Designing a minibinder for a C-deglycosylation enzyme beta subunit

How can a small helical protein cover a surface that mixes oily side chains with charged and polar ones? That is the problem posed by this site on the C-deglycosylation enzyme beta subunit from Hyphomicrobiales. Hydrophobic groups on its loops lie near arginines and a glutamate on its strands, so a binder has to bury the former without depriving the latter of water or polar partners.

Target sequence: MPAGTAYCIPQGMLGSTIANVDLDDDGIIDHFRFEIRNQFLHPEHPLGWIRGLTVAVDGEDVPTKMMGFVLRGQWIAVEKLPTIADIWWHMREMAEIYVQSRGLGAGRHRIDVDFDVSVNGGVKTGQGAEQKSATAAPA

Starting binder, 71 residues: QHHYTIAEELRLIYELFKENGLPLKKDISEYTDEEIEEMAKTPEGLFKLVSKVFADEYVQMIQDAMSHHYQ

Predicted structure:
Amino acid sequence: MPAGTAYCIPQGMLGSTIANVDLDDDGIIDHFRFEIRNQFLHPEHPLGWIRGLTVAVDGEDVPTKMMGFVLRGQWIAVEKLPTIADIWWHMREMAEIYVQSRGLGAGRHRIDVDFDVSVNGGVKTGQGAEQKSATAAPA
Amino acid sequence: QHHYTIAEELRLIYELFKENGLPLKKDISEYTDEEIEEMAKTPEGLFKLVSKVFADEYVQMIQDAMSHHYQ
């Protein structure tokens, strides 16, 4: 079976809002975040099956080292996802992507997400991608 | 970590489609778990069931996603 995007439903993968966030509570926005739903056609998989996750905002790629993936309150650096064997992401379950940033301006922003999940022992690869305009919260 | 039955997997996929407004032909609640498992004992039976419930453009994708049940 060839690998490919056949295992993902990209419609609805991204939530509709982006929030600016002050994670260290120093009064200065240090991240923005958006929601992403697991829309691969597999009931669940360990996070380590995520072989690639790329994000672009308004056409500009976000370096992987600036991203965190948050599932059920657990923060994982996106660059470390392939090492995670003991946290499982369920179909339809929401996660959040946090991006180091001084924040996004109010208004609509385009988010492009491309992430690739190997399924069932690596013989098939699902790929999810979605372009979506989302509204950032005011700074 | 959970071993999912065919019926469980298919109901999860159905809810994903419903949540996202994707085209569906028939409500999967019209089938019991026993009916789904019986129809899907073979890949051909699964194909027929999936074809009755989901829009044609998604049938092969769903069949492929569930193929691990038919080693």
């Amino acid at each position: 079976m060839p690998a490919g995007t056949a295992y993902c439903i990209p419609q609805g993968m991204l939530g509709s809002t982006i929030a600016n966030v002050d994670l260290d509570d120093d009064g200065i926005i240090d991240h923005f975040r958006f929601e992403i739903r697991n829309q691969f056609l597999h009931p669940e998989h360990p996070l380590g099956w995520i072989r690639g996750l790329t994000v672009a905002v308004d056409g500009e790629d976000v370096p992987t080292k600036m991203m965190g993936f948050v599932l059920r309150g657990q923060w994982i650096a996106v660059e470390k996802l392939p090492t995670i064997a003991d946290i499982w992401w369920h179909m339809r379950e929401m996660a959040e992507i946090y991006v180091q940033s001084r924040g996004l301006g109010a208004g609509r922003h385009r988010i492009d997400v491309d992430f690739d999940v190997s399924v069932n022992g690596g013989v098939k690869t699902g790929q999810g991608a979605e372009q979506k305009s989302a509204t950032a919260a005011p700074a | 970590q959970h071993h999912y039955t065919i019926a469980e997997e298919l109901r999860l996929i159905y809810e994903l489609f419903k949540e996202n407004g994707l085209p569906l032909k028939k409500d999967i609640s019209e089938y019991t778990d026993e009916e789904i498992e019986e129809m899907a004992k073979t890949p051909e039976g699964l194909f027929k069931l999936v074809s009755k419930v989901f829009a044609d453009e998604y049938v092969q994708m769903i069949q492929d996603a569930m193929s691990h049940h038919y080693q």

All structures and binding effects here are computed, not measured, and may be mistaken. Each trial mutates the current lead, initially the starting binder, and is compared with it.

What happens with A65I, which enlarges a helix 4 alanine resting against the target's Tyr7 and Leu41? The design ranks worse and is set aside. Isoleucine keeps both partners, but the binder's contacts shift elsewhere, with Ile13 losing target Leu41 and Tyr58 losing target Ile9 while others form. The branched side chain probably disturbs a close fit.

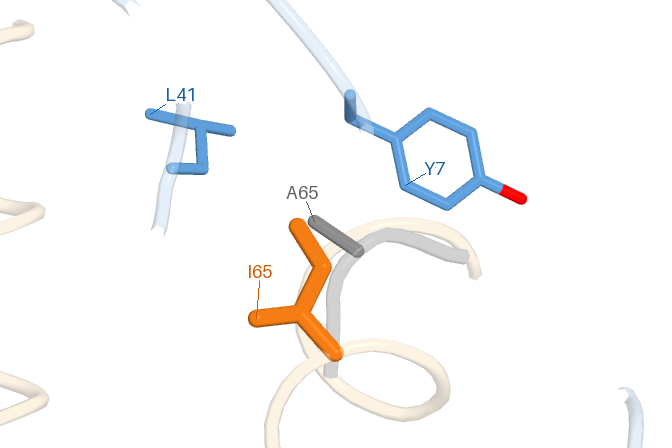
A65I beside target Tyr7 and Leu41, with the old side chain in gray, the new one in orange and target residues in blue. These views use one predicted model apiece and draw its polar contacts as dashes; the text goes by what most predictions agree on, which may be fewer bonds.

How does H2R+H69Y fare, when the binder's His2 only grazes target Glu44 and His69 has no lasting target contact? Predicted affinity increases, and this becomes the current lead. Arg2 still only grazes Glu44, and Tyr69 finds no steady partner. Attraction between arginine and glutamate might help, but the contacts do not explain the gain, and neither mutation can be credited alone.

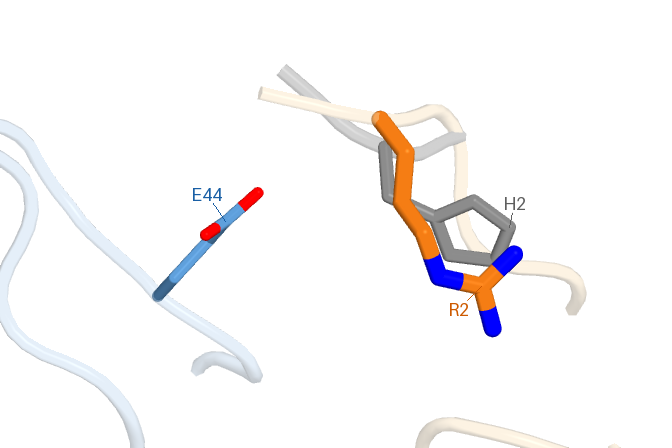
H2R and target Glu44.

What does A65P do to the binder's alanine beside target Tyr7 and Leu41? It is predicted to diminish binding. Proline keeps Tyr7 but loses Leu41. It also lacks the backbone NH needed for helical hydrogen bonding, so it may distort this part of helix 4.

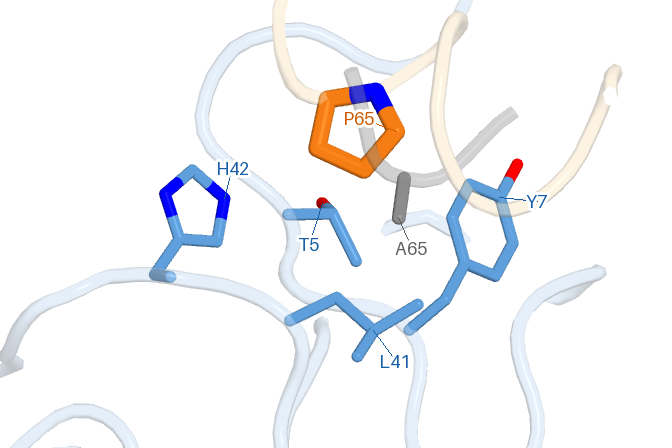
A65P among target Thr5, Tyr7, Leu41 and His42.

What of M61L+A65P, which pairs that proline with a change to the methionine touching target Ile9 and Leu41? The pair ranks worse than the current lead. Leu61 retains both partners, Pro65 again misses Leu41, and the binder's Leu16 loses target Met91. Proline could account for the decline, so this says little about leucine at 61.

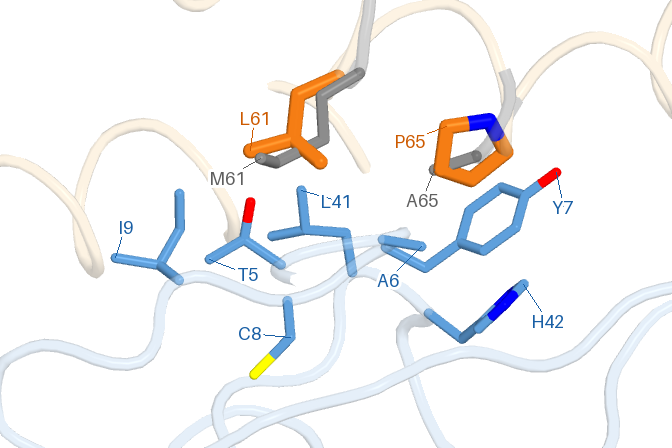
M61L+A65P with target residues including Tyr7, Ile9 and Leu41.

In helix 1, the binder's Leu16 touches target Ile9, Gln39, Met91 and Arg92, so what follows from L16A? Predicted affinity falls. Alanine reaches only Arg92, and the binder's Tyr58 also loses Ile9. A methyl group probably leaves a gap where leucine buried nonpolar surface.

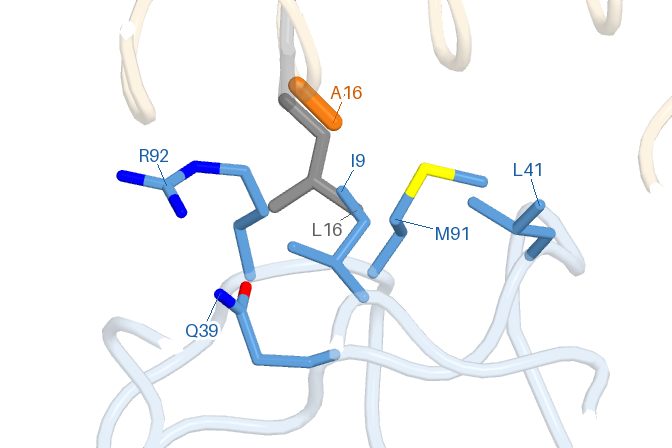
L16A facing target Ile9, Gln39, Leu41, Met91 and Arg92.

How about E9D+L16F, which shortens the glutamate against target Pro43 and puts a ring in place of that same leucine? This combination ranks worse. Asp9 keeps Pro43, and Phe16 adds Leu41 to leucine's partners. However, the binder's Ile13 loses Leu41 and Met91, and its Ala65 loses Leu41. The ring may displace its neighbors, though the aspartate's share is unknown.

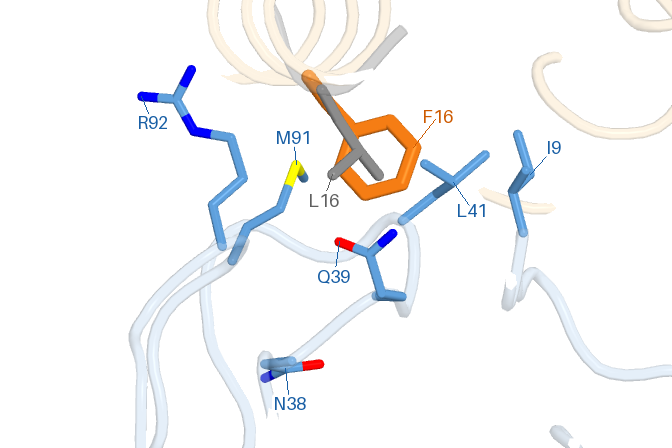
L16F with target residues including Ile9, Gln39, Leu41, Met91 and Arg92.

What comes of F17Y+I62E, where the binder's Phe17 lies against target Ile9 and its Ile62 just brushes Leu41? Predicted affinity falls sharply. The complex cannot be modelled with confidence, so no new contacts can be described. Adding a hydroxyl and a charge to hydrophobic positions may upset the interface or the binder's own fold, and either mutation could be responsible.

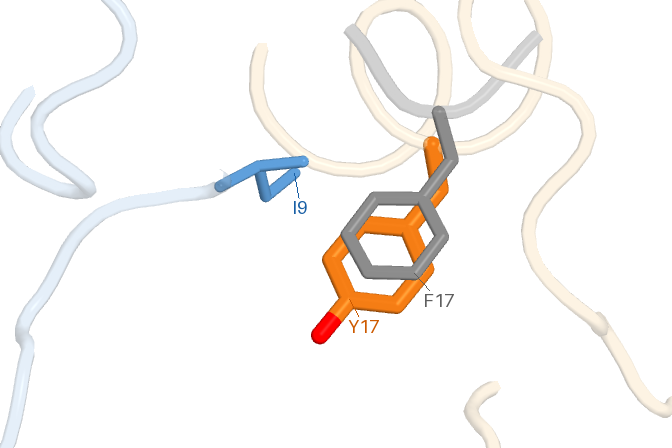
F17Y and target Ile9.

What is the effect of Y4V on the binder's N-terminal loop, where tyrosine covers target Pro43 and Glu44? The mutation is predicted to diminish binding. Valine holds Pro43 but not Glu44, and the binder's Leu16 loses Met91. Aromatic rings stack well against proline, and valine probably offers too little surface and reach.

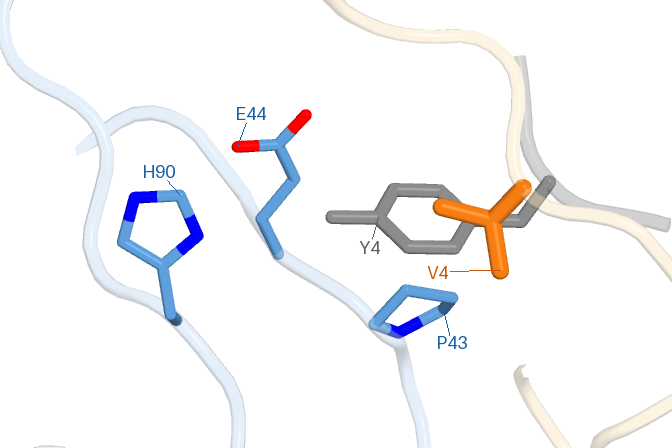
Y4V near target Pro43, Glu44 and His90.

How does L22W change things for the loop leucine touching target Ile9 and Gln11? Predicted affinity decreases. Tryptophan has the same partners, while the binder's Leu16 loses Ile9 and its Asn20 trades a hydrogen bond with Gln39 for one with Arg37. The large ring seems to shift nearby residues without gaining a partner of its own.

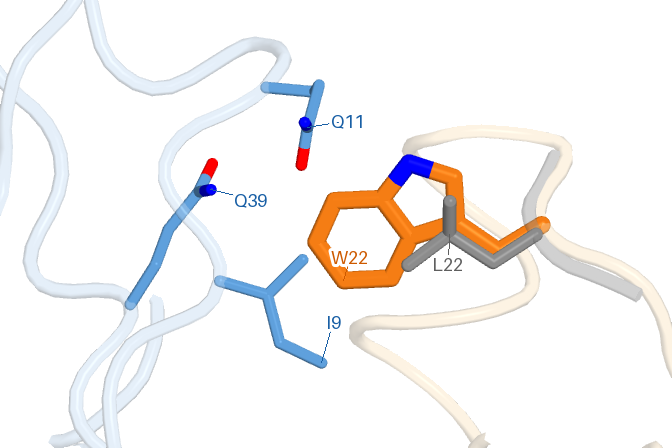
L22W beside target Ile9, Gln11 and Gln39.

What does D64A do, given that this helix 4 aspartate leans on target Tyr7 in the current lead? The design ranks about the same, and the mutation is not kept. Alanine makes only faint contact with target Thr5, Tyr7 and Lys124. Aspartate's charge and its contact with the ring apparently contribute little overall.

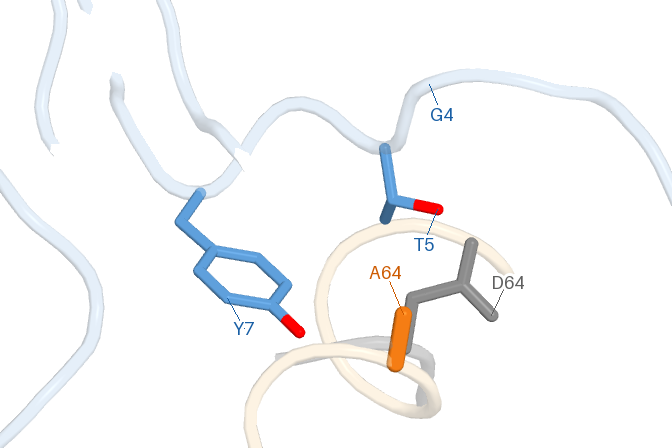
D64A near target Gly4, Thr5 and Tyr7.

What about L16M, a flexible replacement for the leucine among target Ile9, Gln39, Met91 and Arg92? It ranks worse. Methionine keeps all these partners and adds Leu41, so the contacts alone do not explain the result. Ordering a flexible chain may carry a cost. Together with the alanine and phenylalanine variants, this suggests that leucine's particular size and shape suit the spot.

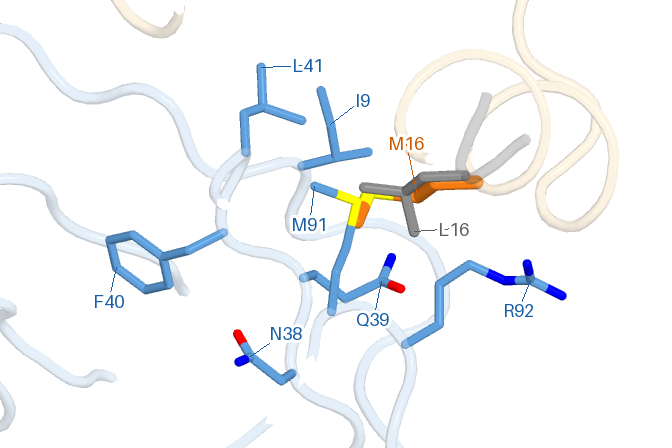
L16M surrounded by target residues including Ile9, Gln39, Leu41, Met91 and Arg92.

How does the design respond to Y58F, which removes the hydroxyl from a helix 4 ring touching target Ile9? Predicted affinity is essentially unchanged, and the current lead stays. Phenylalanine keeps Ile9, and the binder's Glu19 lies more closely against target Arg92. The ring presumably supplies the contact with or without its hydroxyl.

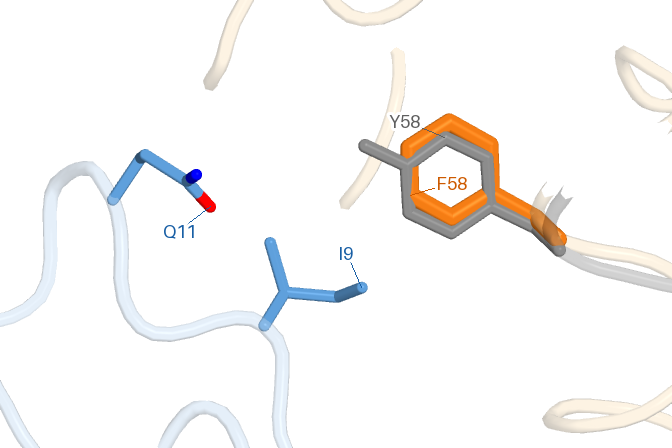
Y58F with target Ile9 and Gln11.

What happens with Y4H+N20H, replacing the tyrosine on target Pro43 and Glu44 and the asparagine hydrogen-bonded to target Gln39? The design ranks far worse. Yet His4 keeps both partners and hydrogen-bonds to Glu44, while His20 keeps the Gln39 bond and touches Gly12. These contacts do not explain the drop, and neither histidine is tested alone. An extra hydrogen bond need not repay the cost of stripping water from its partners.

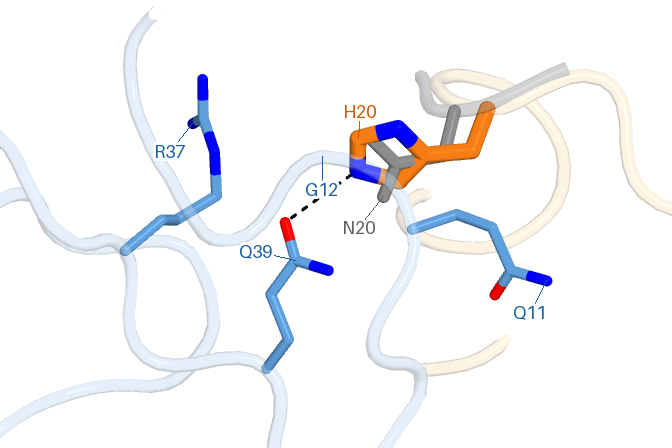
N20H among target Gln11, Gly12, Arg37 and Gln39.

What does L12D do at a helix 1 leucine that covers target Pro43 and Met91? Predicted affinity decreases. Aspartate stays against Met91 and forms a salt bridge with Arg92, but loses Pro43. The ion pair probably cannot make up for placing a charge on a hydrophobic patch.

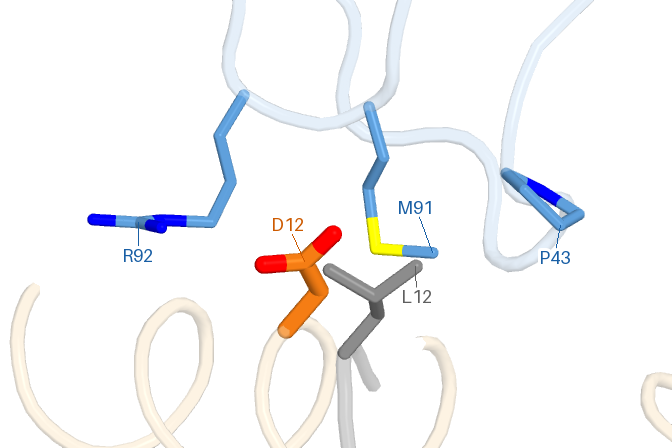
L12D beside target Pro43, Met91 and Arg92.

How does N20S fare, shortening the binder's asparagine that hydrogen-bonds to target Gln39? It is predicted to boost binding and joins H2R+H69Y in the current lead. Serine keeps the Gln39 bond, nestles against Gln11, and hydrogen-bonds to Arg37 and the Gln11 backbone, although the binder's Leu16 loses Ile9. A compact hydroxyl can both donate and accept hydrogen bonds, which likely suits this polar corner better than the bulkier asparagine or histidine.

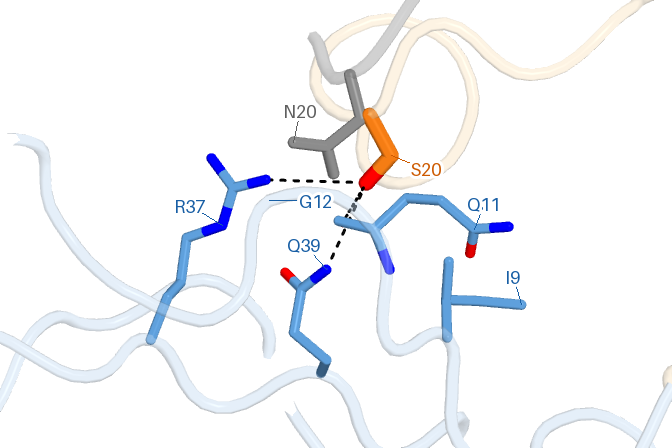
N20S with target Ile9, Gln11, Gly12, Arg37 and Gln39.

What results from L12R+A65E, which puts charges in place of the leucine on target Pro43 and Met91 and the alanine on target Tyr7 and Leu41? Predicted affinity falls steeply. Arg12 touches Met91 and hydrogen-bonds to its backbone but loses Pro43. Glu65 keeps Leu41 and hydrogen-bonds to His42 but loses Tyr7, and the binder's Tyr4 loses Glu44. The blame cannot be divided, though the result fits earlier signs that these positions prefer their original nonpolar side chains.

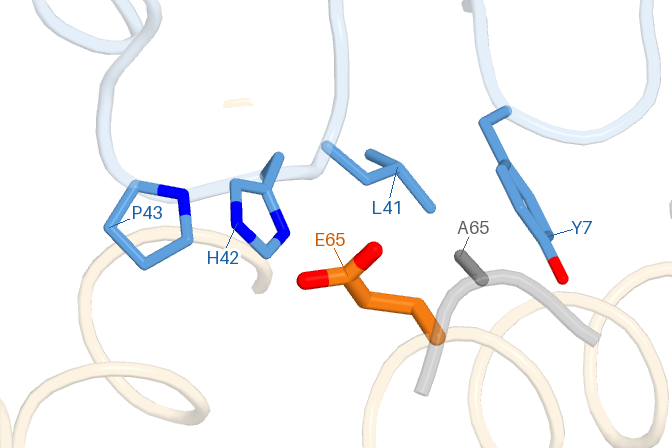
A65E near target Tyr7, Leu41, His42 and Pro43.

What is the effect of E19D, when the binder's Glu19 in the current lead forms salt bridges with target Arg37 and Arg92? The ranking hardly moves, and glutamate stays. The shorter aspartate pairs only with Arg92. The bridge to Arg37 may add little, perhaps because water competes for the charges.

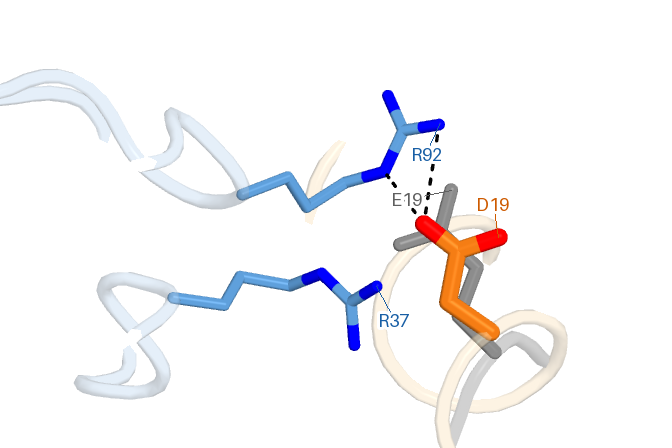
E19D with target Arg37 and Arg92.

What does Q1S do at the binder's N-terminus, where glutamine rests against target Trp88? The design ranks better and becomes the current lead. Serine also rests against Trp88, so the contacts offer no clear explanation. A shorter side chain may simply lose less freedom on binding.

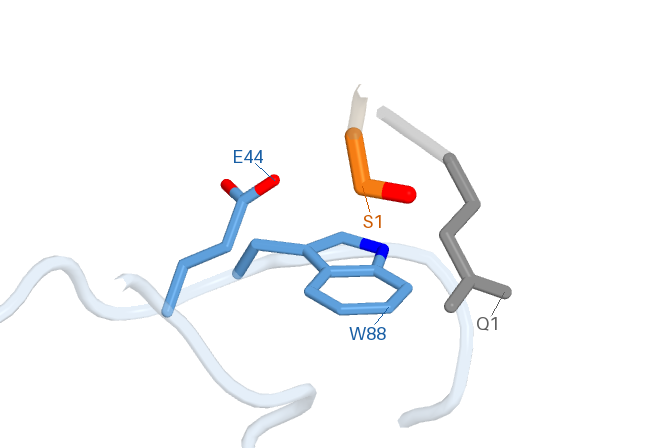
Q1S near target Glu44 and Trp88.

The best design overall carries Q1S+H2R+N20S+H69Y. It ranks far better than the starting binder, and its interface is predicted with confidence, including a hydrogen bond from the backbone of the binder's Arg2 to target Glu44.

Final binder: SRHYTIAEELRLIYELFKESGLPLKKDISEYTDEEIEEMAKTPEGLFKLVSKVFADEYVQMIQDAMSHYYQ

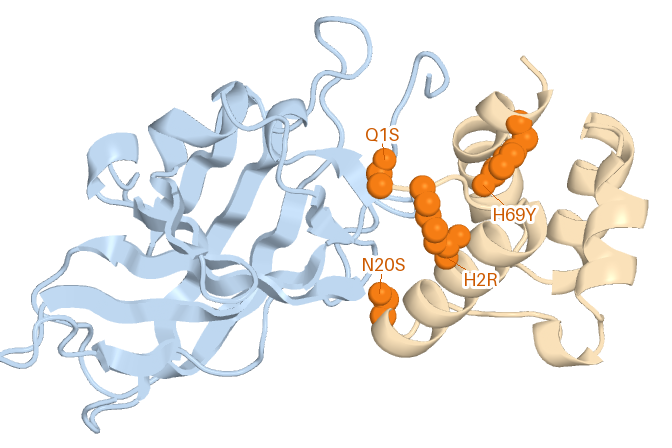
The whole final complex, with the target in pale blue, the binder in pale orange and side chains that differ from the start as orange spheres.

For this target, the predictions favor a closely fitted hydrophobic center over its Tyr7, Ile9, Leu41, Pro43 and Met91. On the binder, that means leucine at 12, 16 and 22, tyrosine at 4 and a small, helix-friendly alanine at 65, with either tyrosine or phenylalanine at 58. The binder's Ile13, Phe17 and Met61 also cover this surface, though none was changed alone.

At the polar edge, the predictions favor serine at binder position 20 to hydrogen-bond with target Gln11, Arg37 and Gln39. Either acidic residue at 19 can pair with target Arg92, and position 64 tolerates alanine. Serine is preferred to glutamine at 1, while Arg2 and Tyr69 are supported only as a pair.

The changes to avoid, by these predictions, are charges on the hydrophobic patch, proline at 65, extra bulk at 16, 22 or 65, and shrinking 4 or 16. The F17Y+I62E and Y4H+N20H combinations are also strongly disfavored. A new contact is not enough in itself, since several designs gain one and still rank worse.